Tuning a helical minibinder against a head-tail adaptor protein

The starting design is a 63-residue minibinder that lays two helices across the strands and loops of its target, a head-tail adaptor protein from Caulobacterales (possibly just one domain of it). All structures and outcomes here are computed predictions, untested by experiment.

Target: MAWKPPGRSELRERVRFEVRRKGERVGGVIKEEWVTFCPDRRVRLLPQRGGESVIADRAAGVSVWILDVPADSVVRQITAAMRVVDARDEARTWDIKSPPLDLAGDDRWRTLTLEMGGSDG

Starting design: QNEEEEEEAEDAYYDKLEEEQSKMLGMALAIAARLGDRDFYLDMVAIISEEFKEKLEEWKKEQ

Structure prediction before any mutation:
């Protein structure tokens, strides 16, 4: 229900954050690719089970996740235009669905709402 | 059991490297902001991330 900062033992996953970058021009077309913006960080990453709303199980092939990451100068620059990739299983990727939040208001954490298995993937 | 011990040791080494890497990336980010050059930052991430991977792989070979 109410969010609480992760305990040390709850930071069990490792992920990286990637951003789109315009690559080399090839035949008048600029290729875009995902590149690392923030390399591996230990995070709390849990699938969302609804509190007031229980709609994640009703969306075919889509799951919503909540990610908490300790804030540092790089993490504070993460945006919703980026994506999250599991460092141990690169097939596990998430879209960032909303701007990262500082839920406690003390600038020690960023909390992200993520989506896996949407129409793009 | 052996796999669990290896994961714990790897996690501890990651934590050590992560702290060092975070400082370097923070400095690169600050420089990129002063230059107004996001591509400079992304180039630095690629270099620093490669060094991080190399250090981890060397550590694994020594275990």
């Amino acid at each position: 229900m109410a969010w609480k900062p992760p305990g040390r033992s709850e930071l069990r996953e490792r992920v990286r954050f990637e951003v789109r970058r315009k690559g080399e021009r090839v035949g008048g077309v600029i290729k875009e690719e995902w590149v690392t913006f923030c390399p591996d960080r230990r995070v709390r990453l849990l699938p969302q089970r609804g509190g007031e709303s229980v709609i994640a199980d009703r969306a075919a092939g889509v799951s919503v996740w909540i990610l908490d990451v300790p804030a540092d100068s790089v993490v504070r620059q993460i945006t919703a235009a980026m994506r999250v990739v599991d460092a141990r299983d690169e097939a596990r990727t998430w879209d960032i669905k909303s701007p990262p939040l500082d839920l406690a208001g003390d600038d020690r954490w960023r909390t992200l709402t993520l989506e896996m298995g949407g129409s793009d993937g | 059991q052996n796999e669990e011990e290896e994961e714990e040791a790897e996690d501890a080494y990651y934590d050590k490297l992560e702290e060092e890497q975070s400082k370097m990336l923070g400095m690169a980010l600050a420089i990129a902001a002063r230059l107004g050059d996001r591509d400079f930052y992304l180039d630095m991430v690629a270099i620093i991330s490669e060094e991080f991977k190399e250090k981890l792989e060397e550590w694994k070979k020594e275990q």

The binder's first helix pairs acidic side chains with target R14, R41 and R42, then rests leucines on target P39 and V74. The second covers target V19, V35 and F37 and forms salt bridges with target R21. This is our first baseline, the best design so far. Residues belong to the binder unless labelled as the target's.

If Y41→G/D43→A is tested, it should come out far behind the baseline. Y41 lay against target F37 and hydrogen-bonded to its backbone, while D43 paired with target R21. Glycine and alanine can do neither job, which may explain why no reliable bound arrangement emerges.

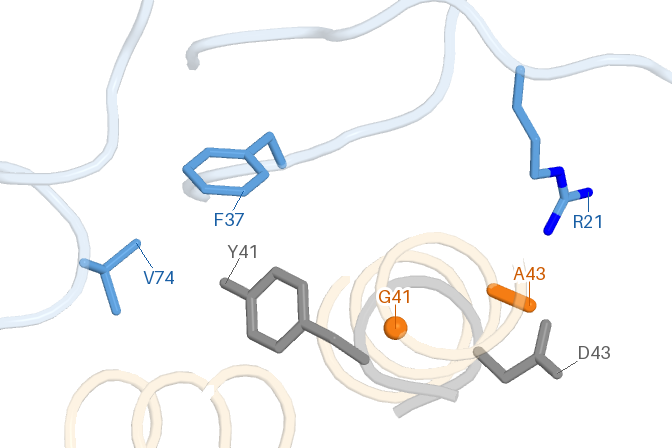
Y41→G/D43→A, with old side chains in gray, new ones in orange, and target R21, F37 and V74 in blue. Only one of the repeated predictions is pictured each time, with dashes for its possible hydrogen bonds; some don't hold up in repeat predictions, and the text doesn't count them.

Following Y14→T/Q21→M/L42→E, the target is expected to be bound much less well. The original residues touched target R14, target P39 and the patch around target F37, respectively, and the new design cannot be placed with confidence. A charge on that greasy patch is a plausible culprit, though the mutations are not separated.

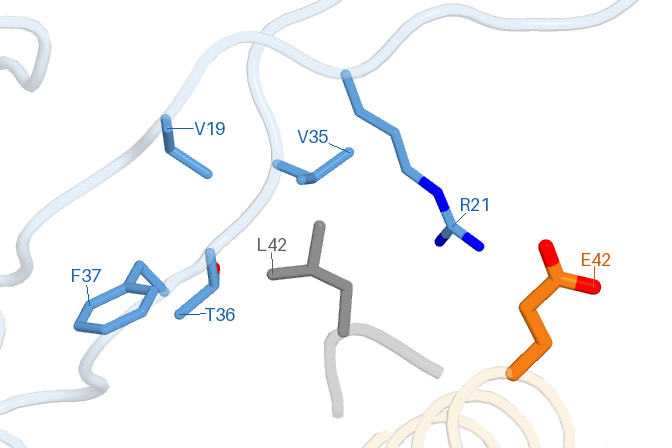
L42→E laid onto the baseline pose, beside target V19, V35 and F37.

E10→D/L29→G makes predicted binding far weaker. E10 only grazed target R14, but L29 covered target V74. Neither replacement keeps a contact, and E18 also lets go of target R41. Glycine may cost both packing and helix stability.

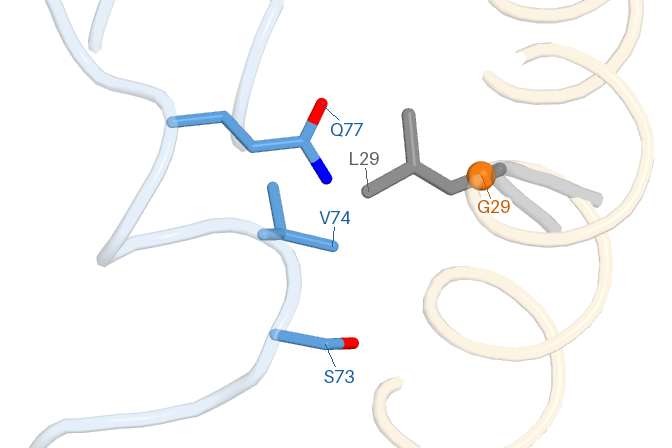
L29→G near target S73, V74 and Q77.

After D15→Y/D43→M, the modelled binder holds on more loosely than the baseline. Tyrosine leans on target R42 where aspartate formed a salt bridge, and methionine gives up target R21. Salt bridges from D11, E18 and D39 also disappear, apparently outweighing new contacts from Q21 and V45.

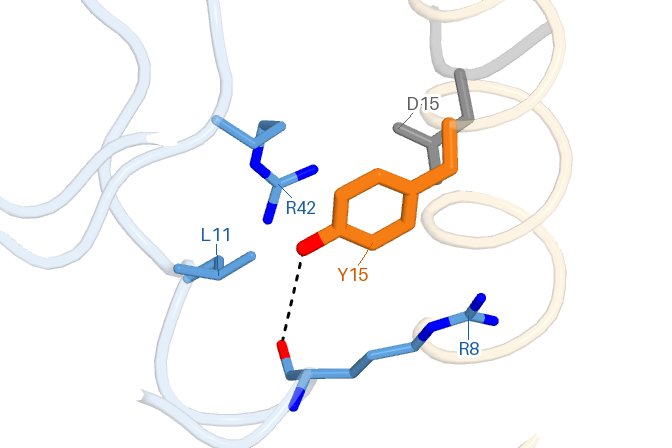
D15→Y near target R8 and R42.

Tested next, R38→N/D39→W should fall behind the baseline. R38 reached target V19 and the backbone of target R20, contacts the shorter asparagine loses. Tryptophan lies against target R21 and K22 but cannot replace the aspartate's charge pairing.

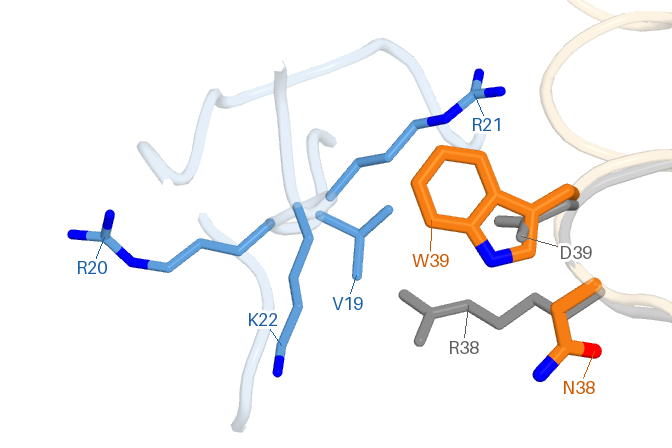
R38→N/D39→W near target V19, R20, R21 and K22.

Following S22→Y/L29→H/Y41→M, the target should be bound far more poorly. Y22 trades a hydrogen bond to target D72 for packing, and M41 touches target F37 without bonding to its backbone. H29 stays on target V74, reaches target F37 and hydrogen-bonds to target Q77, so added contacts alone do not make a better design.

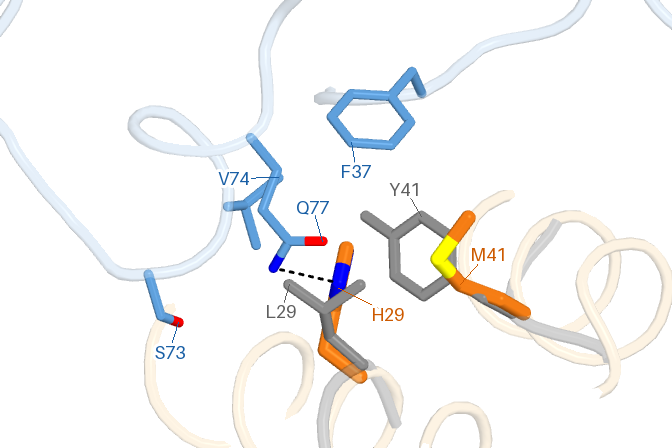
L29→H/Y41→M near target F37, V74 and Q77.

D11→N/E18→N makes computed binding stronger. Salt bridges to target R14, R42 and R41 give way to hydrogen bonds, from N11 to target R14 and from N18 to the backbone of target D40. Q21 also gains a hydrogen bond to target R41, and the S22 backbone gains one to target S73. The neutral amides may let the helix seat better. This design becomes the baseline.

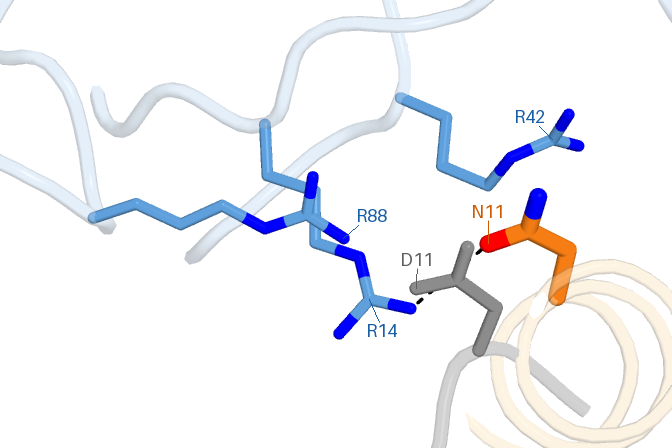
D11→N near target R14, R42 and R88.

After D39→Q/Y41→H/L56→P, the binder is predicted to grip much more loosely, with no dependable pose. The mutations remove a charge facing target R21 and the tyrosine on target F37. L56 hardly met the target, but proline could disrupt its helix.

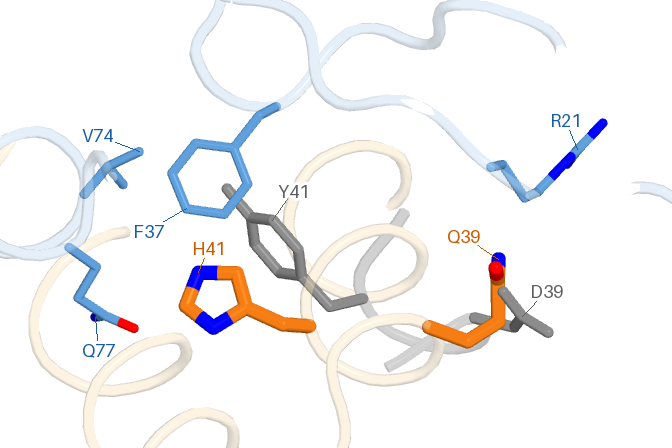
D39→Q/Y41→H near target R21 and F37.

If S49→E/K55→R is tested, it should finish ahead of the baseline. S49 touched target P39, and the longer glutamate keeps that contact while packing against and hydrogen-bonding to target T36. This probably explains the gain, despite the like charge of target D40 nearby, although the mutation is not tested alone. Position 55 has no lasting contact before or after. Both mutations carry forward.

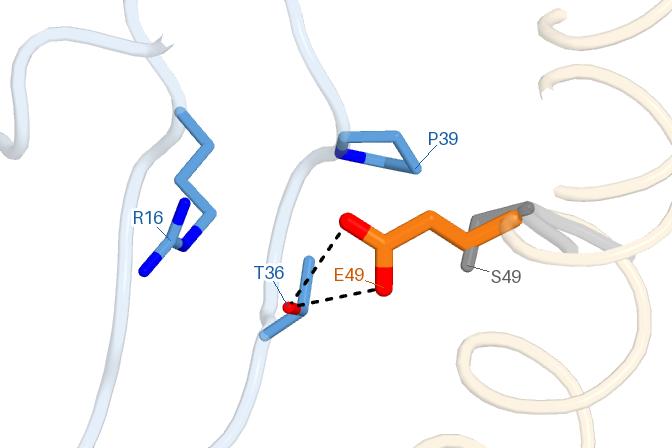
S49→E near target R16, T36 and P39.

Following D15→Y/D39→Q, the target is predicted to be bound far less well, and the binder's placement becomes uncertain. In the baseline, D15 pairs with target R8 and R42, and D39 with target R21. Each helix may thus have lost a charged anchor.

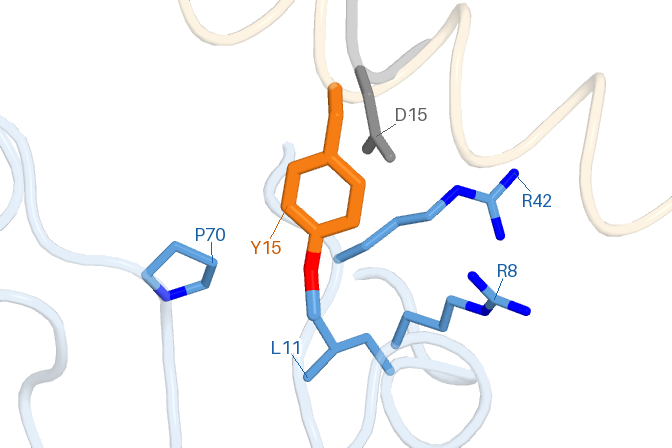
D15→Y near target R8, R42 and P70.

Q21→F/L25→M/L56→I makes modelled binding much weaker. Q21 and L25 sat together on target P39, with L56 at the fringe of the interface. Phenylalanine cannot supply the glutamine's hydrogen bond to target R41, but without a trustworthy new pose the cause stays open.

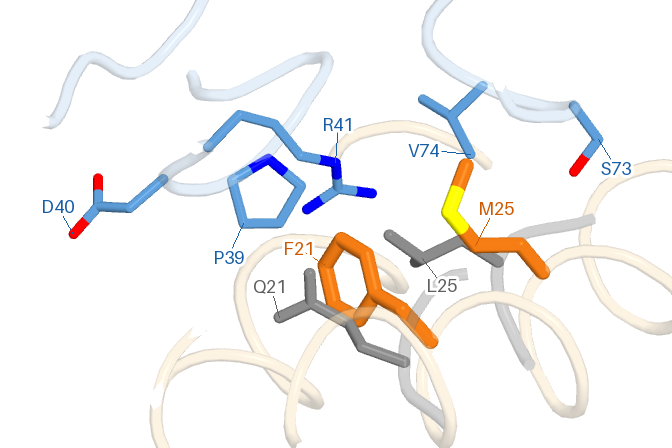
Q21→F/L25→M laid onto the baseline pose, beside target P39, R41 and V74.

After E7→Y/D39→E, the binder should hold on less tightly. Y7 exchanges a salt bridge with target R88 for packing against target R14 and R88, plus a hydrogen bond to the former's backbone. E39 still pairs with target R21. These contacts do not clearly explain the decline.

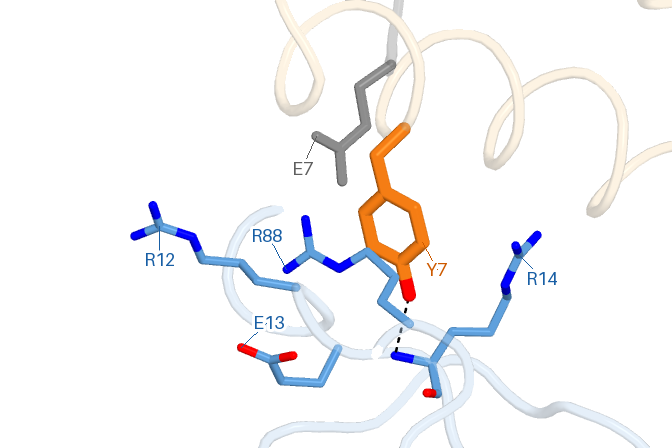
E7→Y near target R14 and R88, with the old binder laid onto the new pose.

Put to the test, Y14→F/R38→I/E57→A should beat the baseline. F14 keeps the ring's contacts with target R14, D40, R41 and R42. The tyrosine's hydrogen bond to the backbone of target D40 goes, and N18 regains its own bond there, which had lapsed. Perhaps the hydroxyl was competing with it. Positions 38 and 57 make no stable contact in either design, though they may contribute indirectly. All three mutations join the baseline.

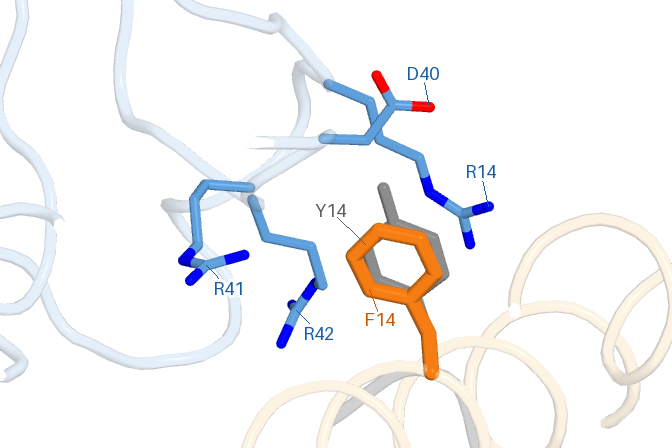
Y14→F among target R14, D40, R41 and R42.

Following E10→D/F14→D, the target should be bound much more weakly. D14 picks up a salt bridge with target R14, but position 10 loses its own, and N11 loses its hydrogen bond to the same arginine. The new charge pair seems a poor substitute for those links and the ring's broad packing.

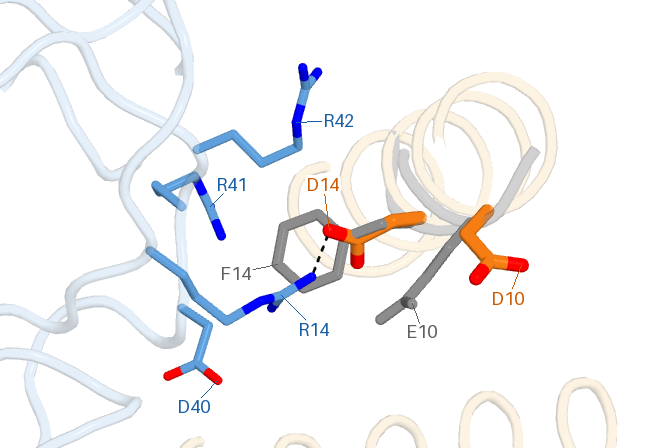
E10→D/F14→D near target R14, D40, R41 and R42.

N11→Y/Q21→W/D43→W makes expected binding far weaker. Y11 bonds to the backbone of target R12 instead of to target R14, and neither tryptophan engages, abandoning contacts with target P39, R41 and R21. N18 switches partners and S22 loses its contacts, suggesting that the added bulk unsettles the first helix.

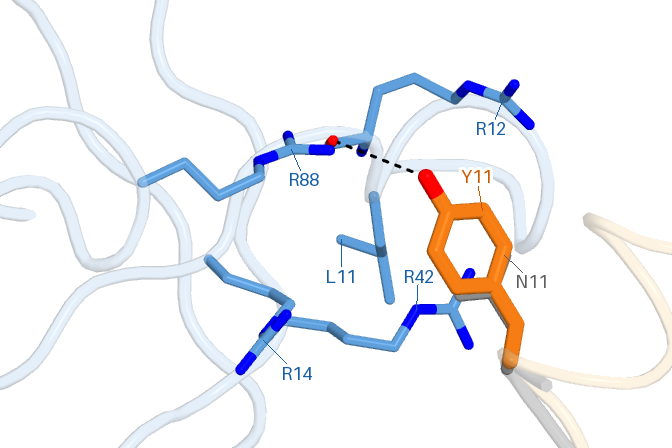
N11→Y near target R12, R14 and R42.

After S22→Q/D43→W, the binder's predicted hold is far looser, and no convincing pose remains. Glutamine may crowd the loop at target D72 and S73, where serine fitted closely, while tryptophan cannot form the salt bridge to target R21.

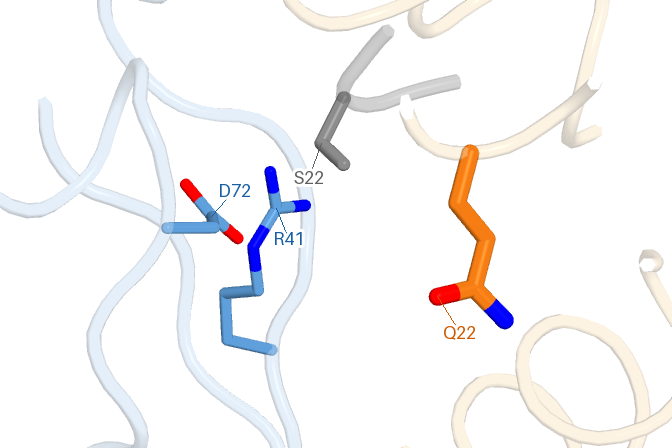
S22→Q laid onto the baseline pose, beside target R41 and D72.

If E10→L/L42→V is tested, it should trail the baseline. L10 merely brushes target R14, where glutamate formed a salt bridge. L42 spanned target V19, R21, V35 and F37, whereas valine reaches only target V35, and E49 slips off target T36. Reach appears to matter here as well as hydrophobicity.

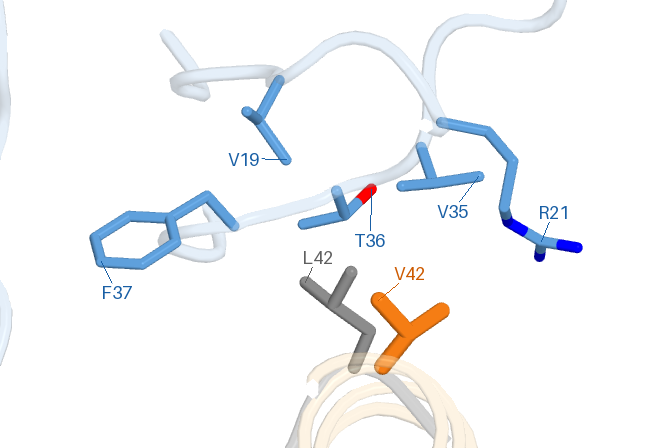
L42→V near target V19, R21, V35 and F37.

The best design overall carries D11→N/Y14→F/E18→N/R38→I/S49→E/K55→R/E57→A. It has a confidently modelled interface and is predicted to bind far better than the starting design.

Final design: QNEEEEEEAENAYFDKLNEEQSKMLGMALAIAARLGDIDFYLDMVAIIEEEFKERLAEWKKEQ

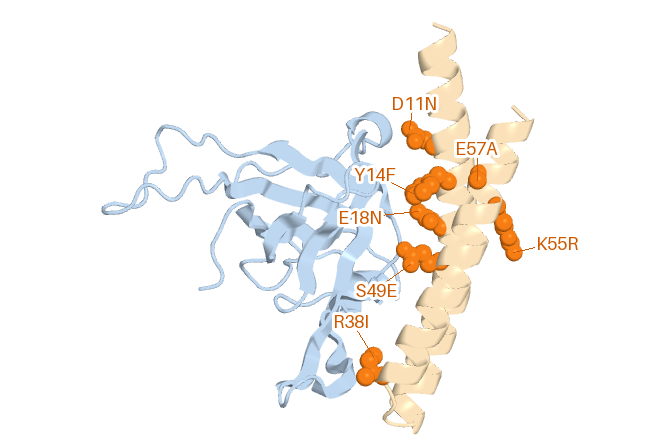
The final complex, with the target in pale blue, the binder in pale orange and the mutated side chains as orange spheres.

On the first helix, the predictions favor an aromatic ring at 14 among the target's arginines, neutral amides at 11, 18 and 21 for hydrogen bonding, a small serine at 22, and leucines at 25 and 29 over target P39 and V74. On the second, they favor Y41 on target F37, a leucine at 42 to span the hydrophobic patch, and a glutamate at 49 to reach target T36. Acids are favored at 10, 15, 39 and 43, facing target R14, R42 and R21, although 11 and 18 show that not every salt bridge is worth keeping.

Because the mutations come in groups, each preference is an inference. Taken together, the predictions argue against putting charges at 14 or 42, forcing bulky residues into 21, 22 or 43, and placing glycine or proline within the helices.